Engineer: The target is a DUF6197 family protein from Streptomyces, possibly just one domain of it, and the binder is a 63-residue minibinder.

Target sequence: MTTRLDEAAVAYEVNTAHIPTEPVNLSDLITGPLDTGPAPMPDLYPTPVAALLQRAHHQLLTGGWCKDALVDEDGARCMLGAIRAETRGDSGLEAAAAAVLLDAVRRRFGDHIESVPSFNDAHGSGRVPTRMVEQAAQLADTRGL

Starting binder: SPIAEVALKYAEIFGPKSPRGFDKEVMTAFAKQNGVDAKEFVASLKSAKDFEAYIKEAKKEAQ

Predicted structure:
């Protein structure tokens, strides 16, 4: 079912990009297909913890993800390593961002998660860790952090 | 004790076995944000190889 609708949505977008309607409901940006029409890409979040986490997410996307270290020999970083790289010397902001990250991870995966580094190192690839840094940025923004 | 409670919160973020976030400046900021003396907090956690043992003892005190 969903595969057929996704293909139709792509074809529809190409053929009928006539009237862009911006959604009022932000949930459409979270749950819909990637190509939901002309929804704007989010700018950098205005609050400090959210902005730091968004920069850390970008660092993971461009520099790569690793486990078992803050940074590896290729310059790839774990979740905390990406935060550290973007902290700009603000250790209080770093501590706050790491705390929001743990909360975001626990909200998604449960309270059994012991810590950010244990969560990070339990993965075979950066896909989930990188997405969780993005989710943490969104959570921080929702909280005005 | 307040120091032990804050150390448990710190370990929940940075890990009880892996002191990956074991950084004096981060620990100082965390202590201040949680209302405990930063020098005392850092001194209590000051060695990476002692970190897990400290957290284990702090858990006993919280019980």
């Amino acid at each position: 079912m969903t595969t057929r609708l996704d293909e139709a949505a792509v074809a529809y977008e190409v053929n009928t990009a006539h009237i862009p309607t911006e959604p009022v409901n932000l949930s459409d940006l979270i749950t819909g297909p990637l190509d939901t029409g002309p929804a704007p890409m989010p700018d950098l979040y205005p609050t400090p913890v959210a902005a730091l986490l968004q920069r850390a997410h970008h660092q993971l996307l461009t520099g790569g993800w690793c486990k078992d270290a803050l940074v590896d020999e290729d310059g790839a970083r774990c979740m905390l390593g990406a935060i550290r790289a973007e902290t700009r010397g603000d250790s209080g902001l770093e501590a706050a961002a790491a705390a929001v990250l743990l909360d975001a991870v626990r909200r998604r995966f449960g309270d059994h998660i012991e810590s950010v580094p244990s969560f990070n190192d339990a993965h075979g690839s950066g896909r989930v860790p990188t997405r969780m840094v993005e989710q943490a940025a969104q959570l921080a923004d929702t909280r005005g952090l | 004790s307040p120091i032990a409670e804050v150390a448990l919160k710190y370990a929940e973020i940075f890990g009880p076995k892996s002191p990956r976030g074991f950084d004096k400046e981060v620990m100082t900021a965390f202590a201040k944000q949680n209302g405990v003396d930063a020098k005392e907090f850092v001194a209590s956690l000051k060695s990476a190889k002692d970190f897990e043992a400290y957290i284990k003892e702090a858990k006993k005190e919280a019980q």

Where do they meet?

Analyst: On a mostly helical surface of the target, where L80, A95, A98, A99 and L102 form a nonpolar patch. Around it lie the charged R84, R106 and D121, and a loop carrying D68, A69 and L70. The binder presents its first two helices and the loop between them. All structures and binding effects here come from computation, with nothing measured.

Engineer: What does the first trial, A11N with F14Y in helix 1, do?

Analyst: The predicted effect is strongly negative, and no reliable binding pose emerges. A11 only grazes the target, but F14 rests against its L80 and A98. Tyrosine may bring a hydroxyl into that greasy spot with no partner, though the two swaps aren't separated.

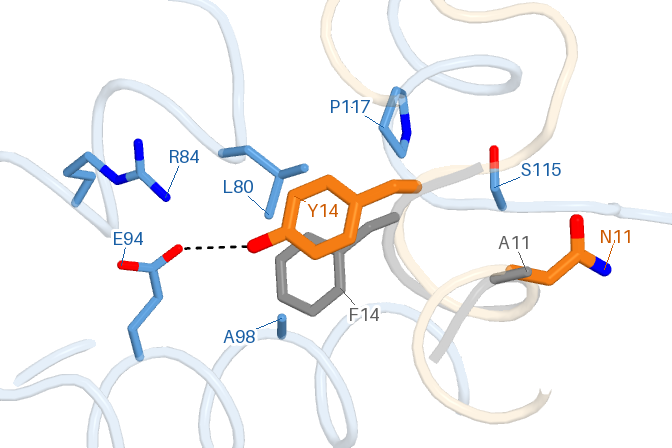
F14Y and A11N near target L80, A98 and S115, with old side chains gray, new ones orange and target residues blue. Each close-up shows one of several predicted models, with close polar atoms joined by dashes; the text goes by what most predictions agree on, which may be fewer bonds.

Engineer: And A31F, in helix 2?

Analyst: Predicted binding is improved, making this the current lead. Neither side chain holds a contact with the target, yet binder I13 now reaches target L102, binder S18 meets P117, and binder R20 gains a backbone hydrogen bond with R84. The larger ring may adjust the binder's own packing and so reposition its binding face.

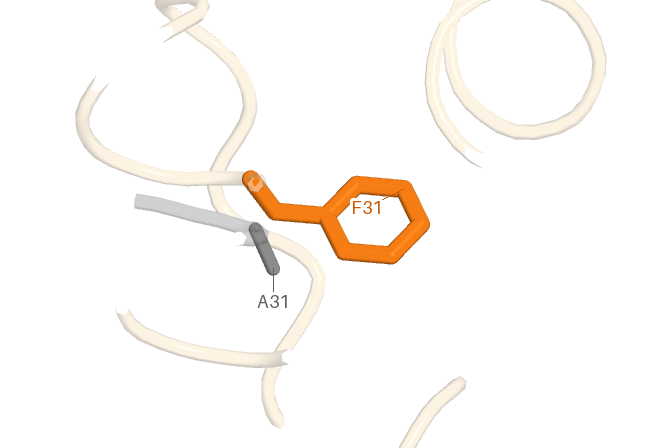
A31F, with no target residue close enough to draw.

Engineer: What about E12I, F14M, D23E and E25D together?

Analyst: That scores below the current lead. Binder position 12 loses its salt bridge to target R106. Methionine keeps F14's partners, E23 lies closer against target R84, and D25 remains peripheral. Flexible methionine might fill the space less well than a ring, but any of the four could be responsible.

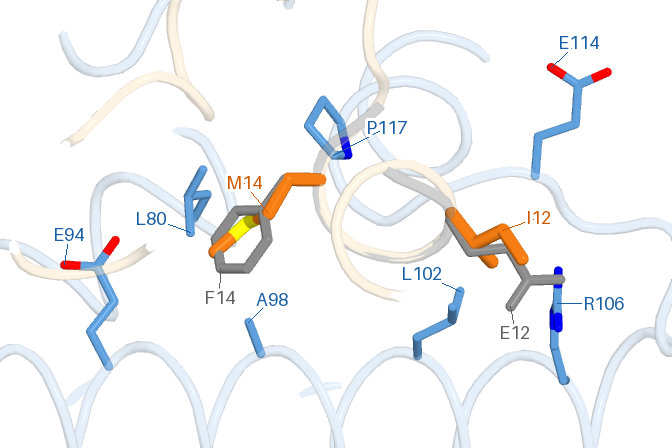
F14M and E12I near target L80, A98, L102 and R106.

Engineer: Next come E12Q, I13F, F14T and R20E.

Analyst: They are predicted to be highly deleterious, leaving no dependable pose. In the current lead, I13 fits against target A98, A99 and L102, while R20 forms a salt bridge with target D121. Glutamate could repel that aspartate, and both nonpolar residues, I13 and F14, change shape at the same time.

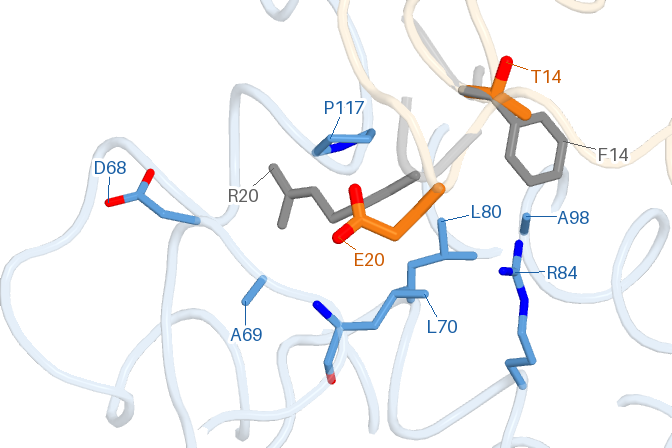
R20E and F14T overlaid on the earlier design's pose, near target D68, L70, L80 and A98.

Engineer: How does E12R fare alone?

Analyst: It is predicted to be neutral, so it isn't kept. The salt bridge to target R106 gives way to a backbone hydrogen bond, with two positive charges now close together. Either the bridge contributes little or the new bond compensates.

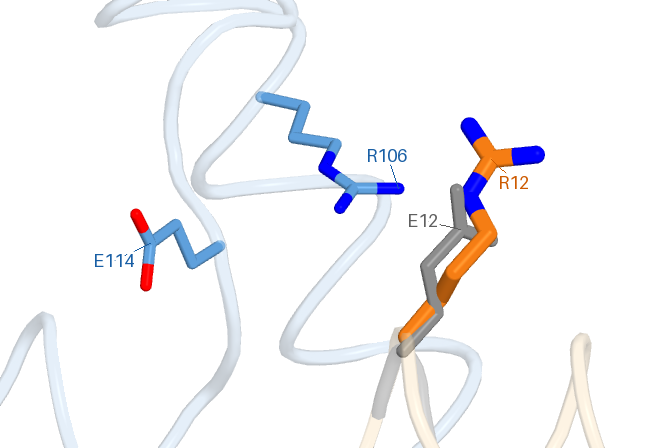
E12R beside target R106 and E114.

Engineer: Then L8V, E12K, S18E and R20S?

Analyst: Predicted binding is sharply reduced, and the pose becomes uncertain. L8 has no lasting target contact, and position 12 has just tolerated a positive charge, so suspicion falls on the binder's loop. Serine is too short to replace R20's reach to target D121, and E18 would put a charge by target P117.

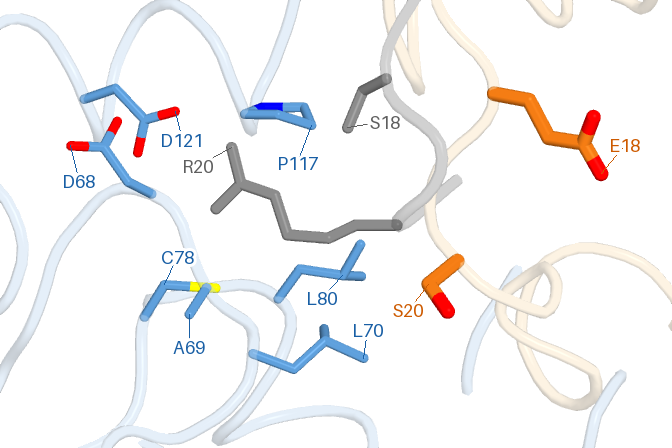
R20S and S18E overlaid on the earlier design's pose, near target D68, L70, P117 and D121.

Engineer: What happens with S18D, R20I, A29R and F30Y?

Analyst: The variant scores far below the current lead and has no trustworthy pose. Isoleucine cannot form R20's salt bridge, and aspartate adds a charge to the same loop. In helix 2, A29 and F30 sit against target S91 and A95, where bigger or more polar groups may fit poorly.

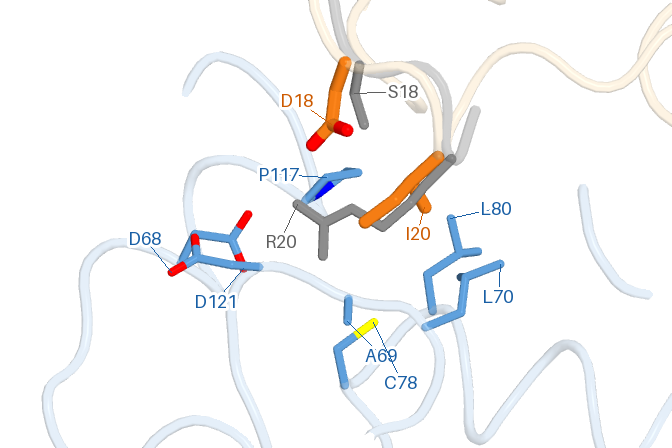
R20I and S18D near target D68, L70, P117 and D121.

Engineer: And P2K, Q33A, A43S and A62N, spread over all four helices?

Analyst: The predicted effect is large and negative. Of these, only Q33 touches the target, hydrogen bonding to the backbone of G92, and alanine loses that bond. This is the visible explanation, although the other swaps could disturb the binder's fold.

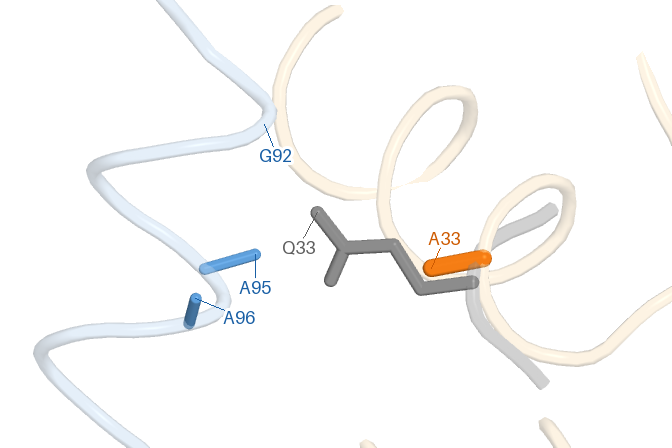
Q33A near target G92, A95 and A96.

Engineer: What does E25K do in helix 2?

Analyst: Predicted binding is essentially unchanged, and the current lead stays. Both glutamate and lysine merely brush target S91, which suggests that charge matters little at this edge.

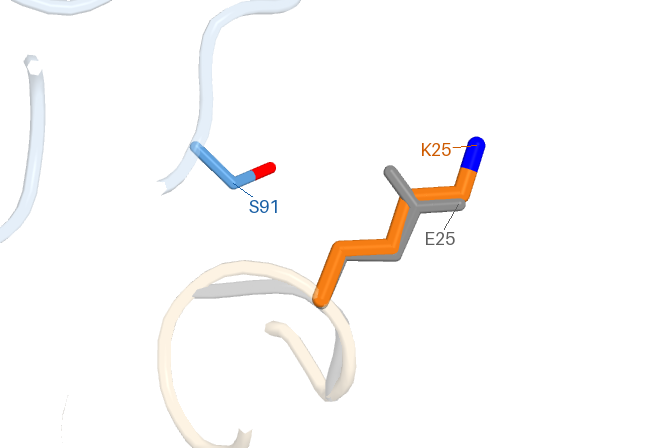
E25K beside target S91.

Engineer: Suppose E25K comes with A48L, in helix 4.

Analyst: The pair is predicted to be beneficial, and both swaps enter the current lead. K25 still just brushes target S91, and position 48 stays off the interface. Since E25K alone is neutral, A48L appears to make the difference, perhaps by firming up the binder's fold. The swapped residues' target contacts don't explain it.

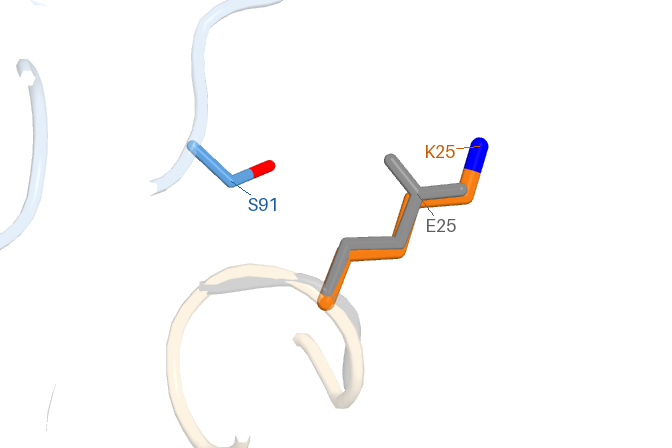
E25K, from the paired swap, beside target S91.

Engineer: What about E12Y, I13S, R20Y and A29F?

Analyst: Predicted binding is greatly reduced, with no credible pose. Serine would give up most of I13's nonpolar surface, tyrosine lacks R20's charge for target D121, and phenylalanine could crowd target S91. Their shares of the loss can't be told apart.

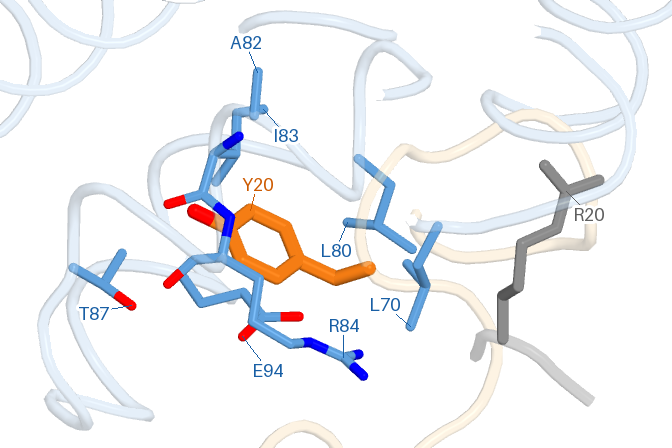
R20Y overlaid on the earlier design's pose, near target L70, L80 and R84.

Engineer: And R20K, D23E, K25R and F30Y?

Analyst: These score far below the current lead, although each swap is conservative. K20 keeps the salt bridge with target D121, but leaves D68 and picks up C78. E23 gains a salt bridge with target R84, R25 stays marginal, and Y30 still meets target A95. The contacts don't readily explain so large a drop, and an added salt bridge evidently guarantees nothing.

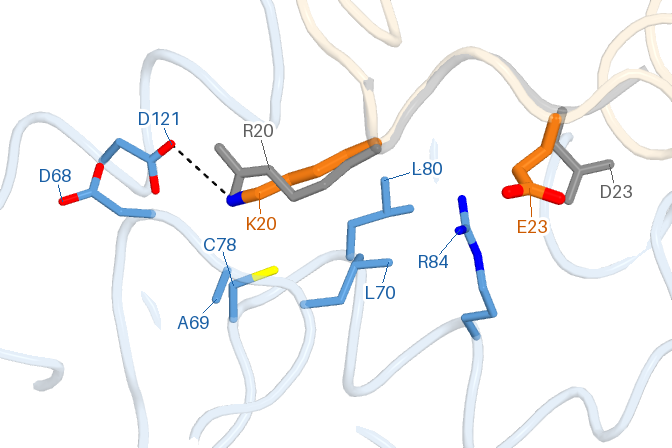
R20K and D23E near target D68, C78, R84 and D121.

Engineer: How about K9A, K25E, Q33K and L48A?

Analyst: The predicted effect is heavily negative, and the binder finds no settled pose. Two swaps undo the previous gain, while K9 has no stable target contact. Lysine also replaces the Q33 amide that bonds to target G92, which may account for some of the loss.

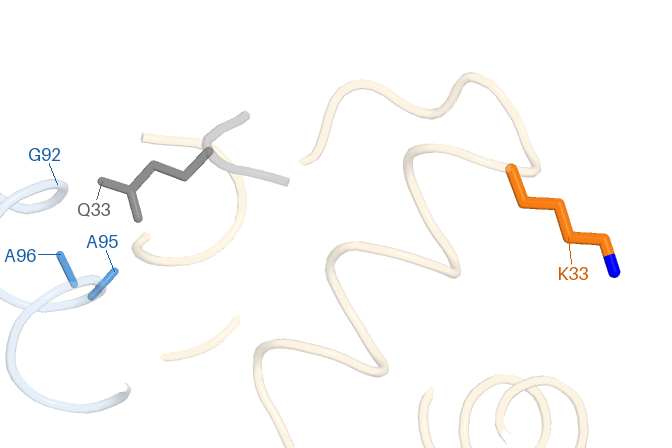
Q33K overlaid on the earlier design's pose, near target G92, A95 and A96.

Engineer: What does I13L do by itself?

Analyst: It is predicted to be severely deleterious, with no reliable pose left. I13 nestles against target A98, A99 and L102, and its backbone hydrogen bonds to that of target V116. Leucine has the same size but branches one carbon farther out, so this spot seems to select for shape as well as hydrophobicity.

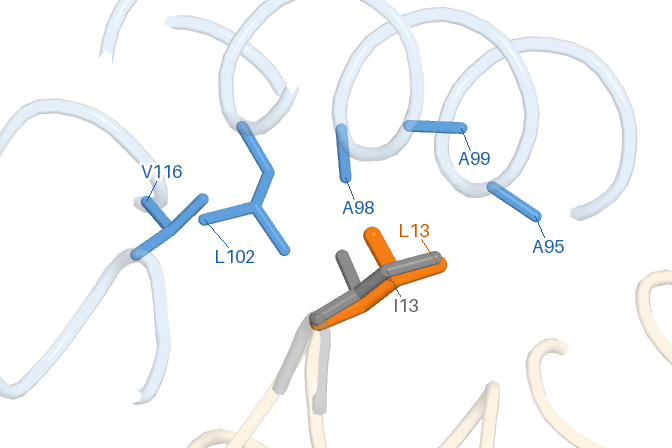
I13L among target A95, A98, A99, L102 and V116.

Engineer: And R20H by itself?

Analyst: Predicted binding is much reduced. Histidine keeps target A69 and L70 and the backbone bond with R84, but loses D68, P117 and the salt bridge to D121. Being shorter and mostly uncharged, it probably cannot span the surface that arginine covers.

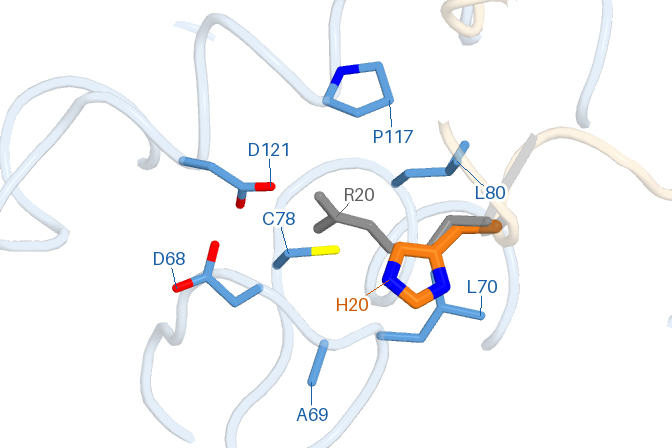
R20H near target D68, A69, L70, P117 and D121.

Engineer: What if E12R is made on the current lead, which now has K25 and L48?

Analyst: The predicted effect is again neutral, and it isn't adopted. Arginine trades the salt bridge for a backbone hydrogen bond and lies against target R106 despite their like charges.

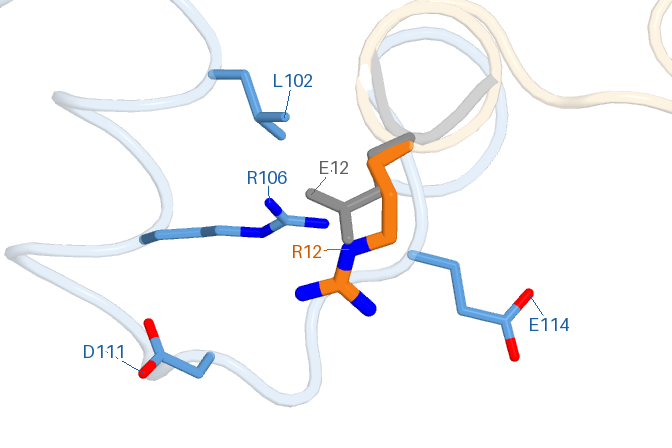
E12R near target L102, R106 and E114.

Engineer: Next are I13L, F14Y, R20N and Q33R.

Analyst: Together they score far below the current lead and yield no convincing pose. I13L does that much alone. The rest would add a hydroxyl near target L80, remove the charge facing D121 and replace the amide at G92, but their own costs are hidden.

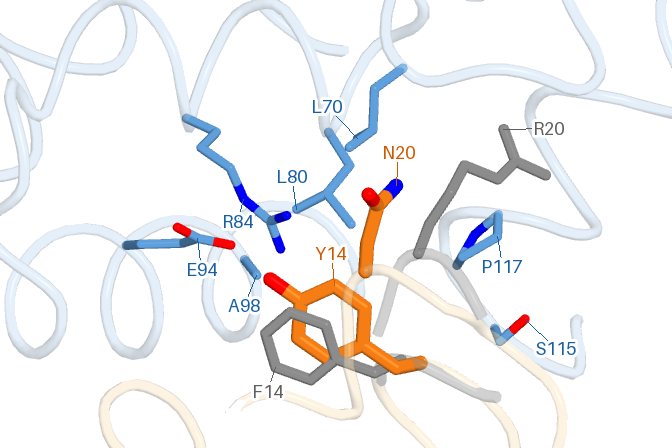
R20N and F14Y overlaid on the earlier design's pose, near target L70, L80, A98 and P117.

Engineer: What about E12R with P16A, T28E and E57K?

Analyst: The predicted effect is positive, and all four join the current lead. R12 again makes its backbone bond with target R106. Positions 16 in the loop, 28 in helix 2 and 57 in helix 4 have no persistent target contact before or after. As E12R alone is neutral, the gain likely involves those swaps, perhaps through loop geometry or surface charge, but none is isolated.

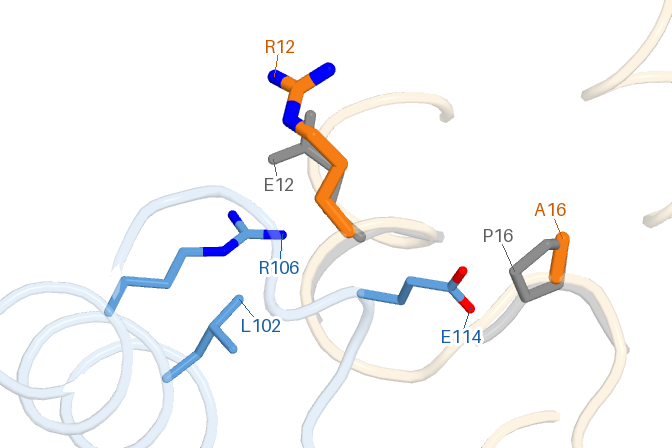
E12R and P16A, with target L102, R106 and E114.

Engineer: And R12Q, V26Y, A29N and Q33Y?

Analyst: That set is predicted to be very deleterious, and the pose is no longer dependable. R12 gives up its charge, while the other swaps alter the face of helix 2: V26 against target S91, E94 and A95, A29 against S91, and Q33 at G92. Larger side chains may not fit so close an approach.

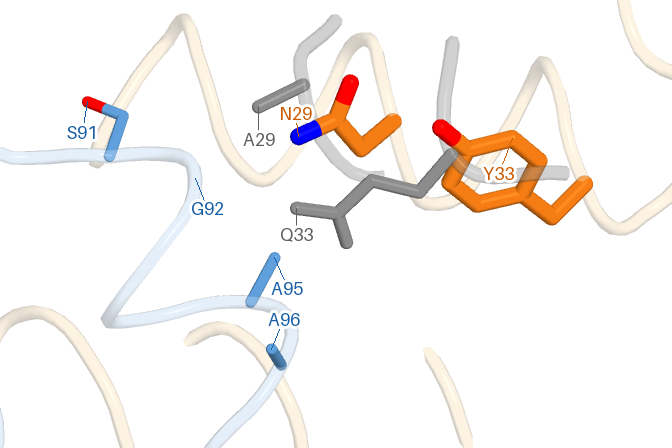
Q33Y and A29N overlaid on the earlier design's pose, near target S91, G92, A95 and A96.

Engineer: Which design comes out best overall?

Analyst: The one carrying E12R, P16A, E25K, T28E, A31F, A48L and E57K. It scores far above the start, with a confidently predicted interface.

Final binder: SPIAEVALKYARIFGAKSPRGFDKKVMEAFFKQNGVDAKEFVASLKSLKDFEAYIKKAKKEAQ

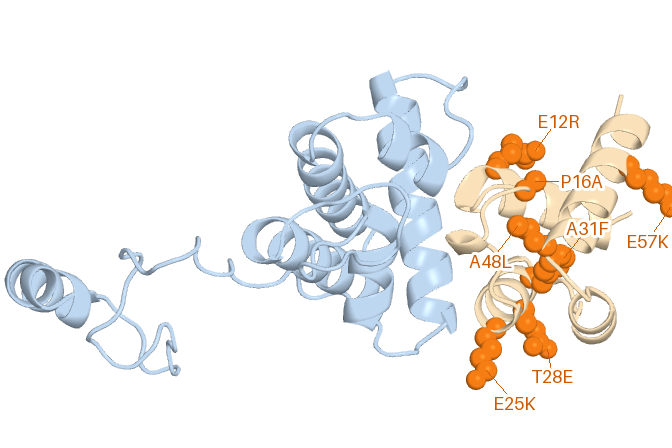
The final complex, with the target pale blue, the binder pale orange and side chains that differ from the start as orange spheres.

Engineer: So what does this target want from a binder?

Analyst: The predictions most clearly favor isoleucine at binder position 13, against target A98, A99 and L102, and arginine at 20, lying along D68 to L70 and pairing with D121. Even leucine at 13 or histidine at 20 is costly.

With weaker evidence, since these change only in groups, they favor F14 on target L80 and A98, a small S18 by P117, compact V26 and A29 near S91, F30 on A95, and Q33 bonding to G92. Positions 12 and 25 accept either charge.

The predicted gains appear to come from outside the interface, notably from larger nonpolar residues at 31 and 48. The predictions favor exploring there, while avoiding extra bulk or polarity on the close-fitting face and any loss of the arginine at 20.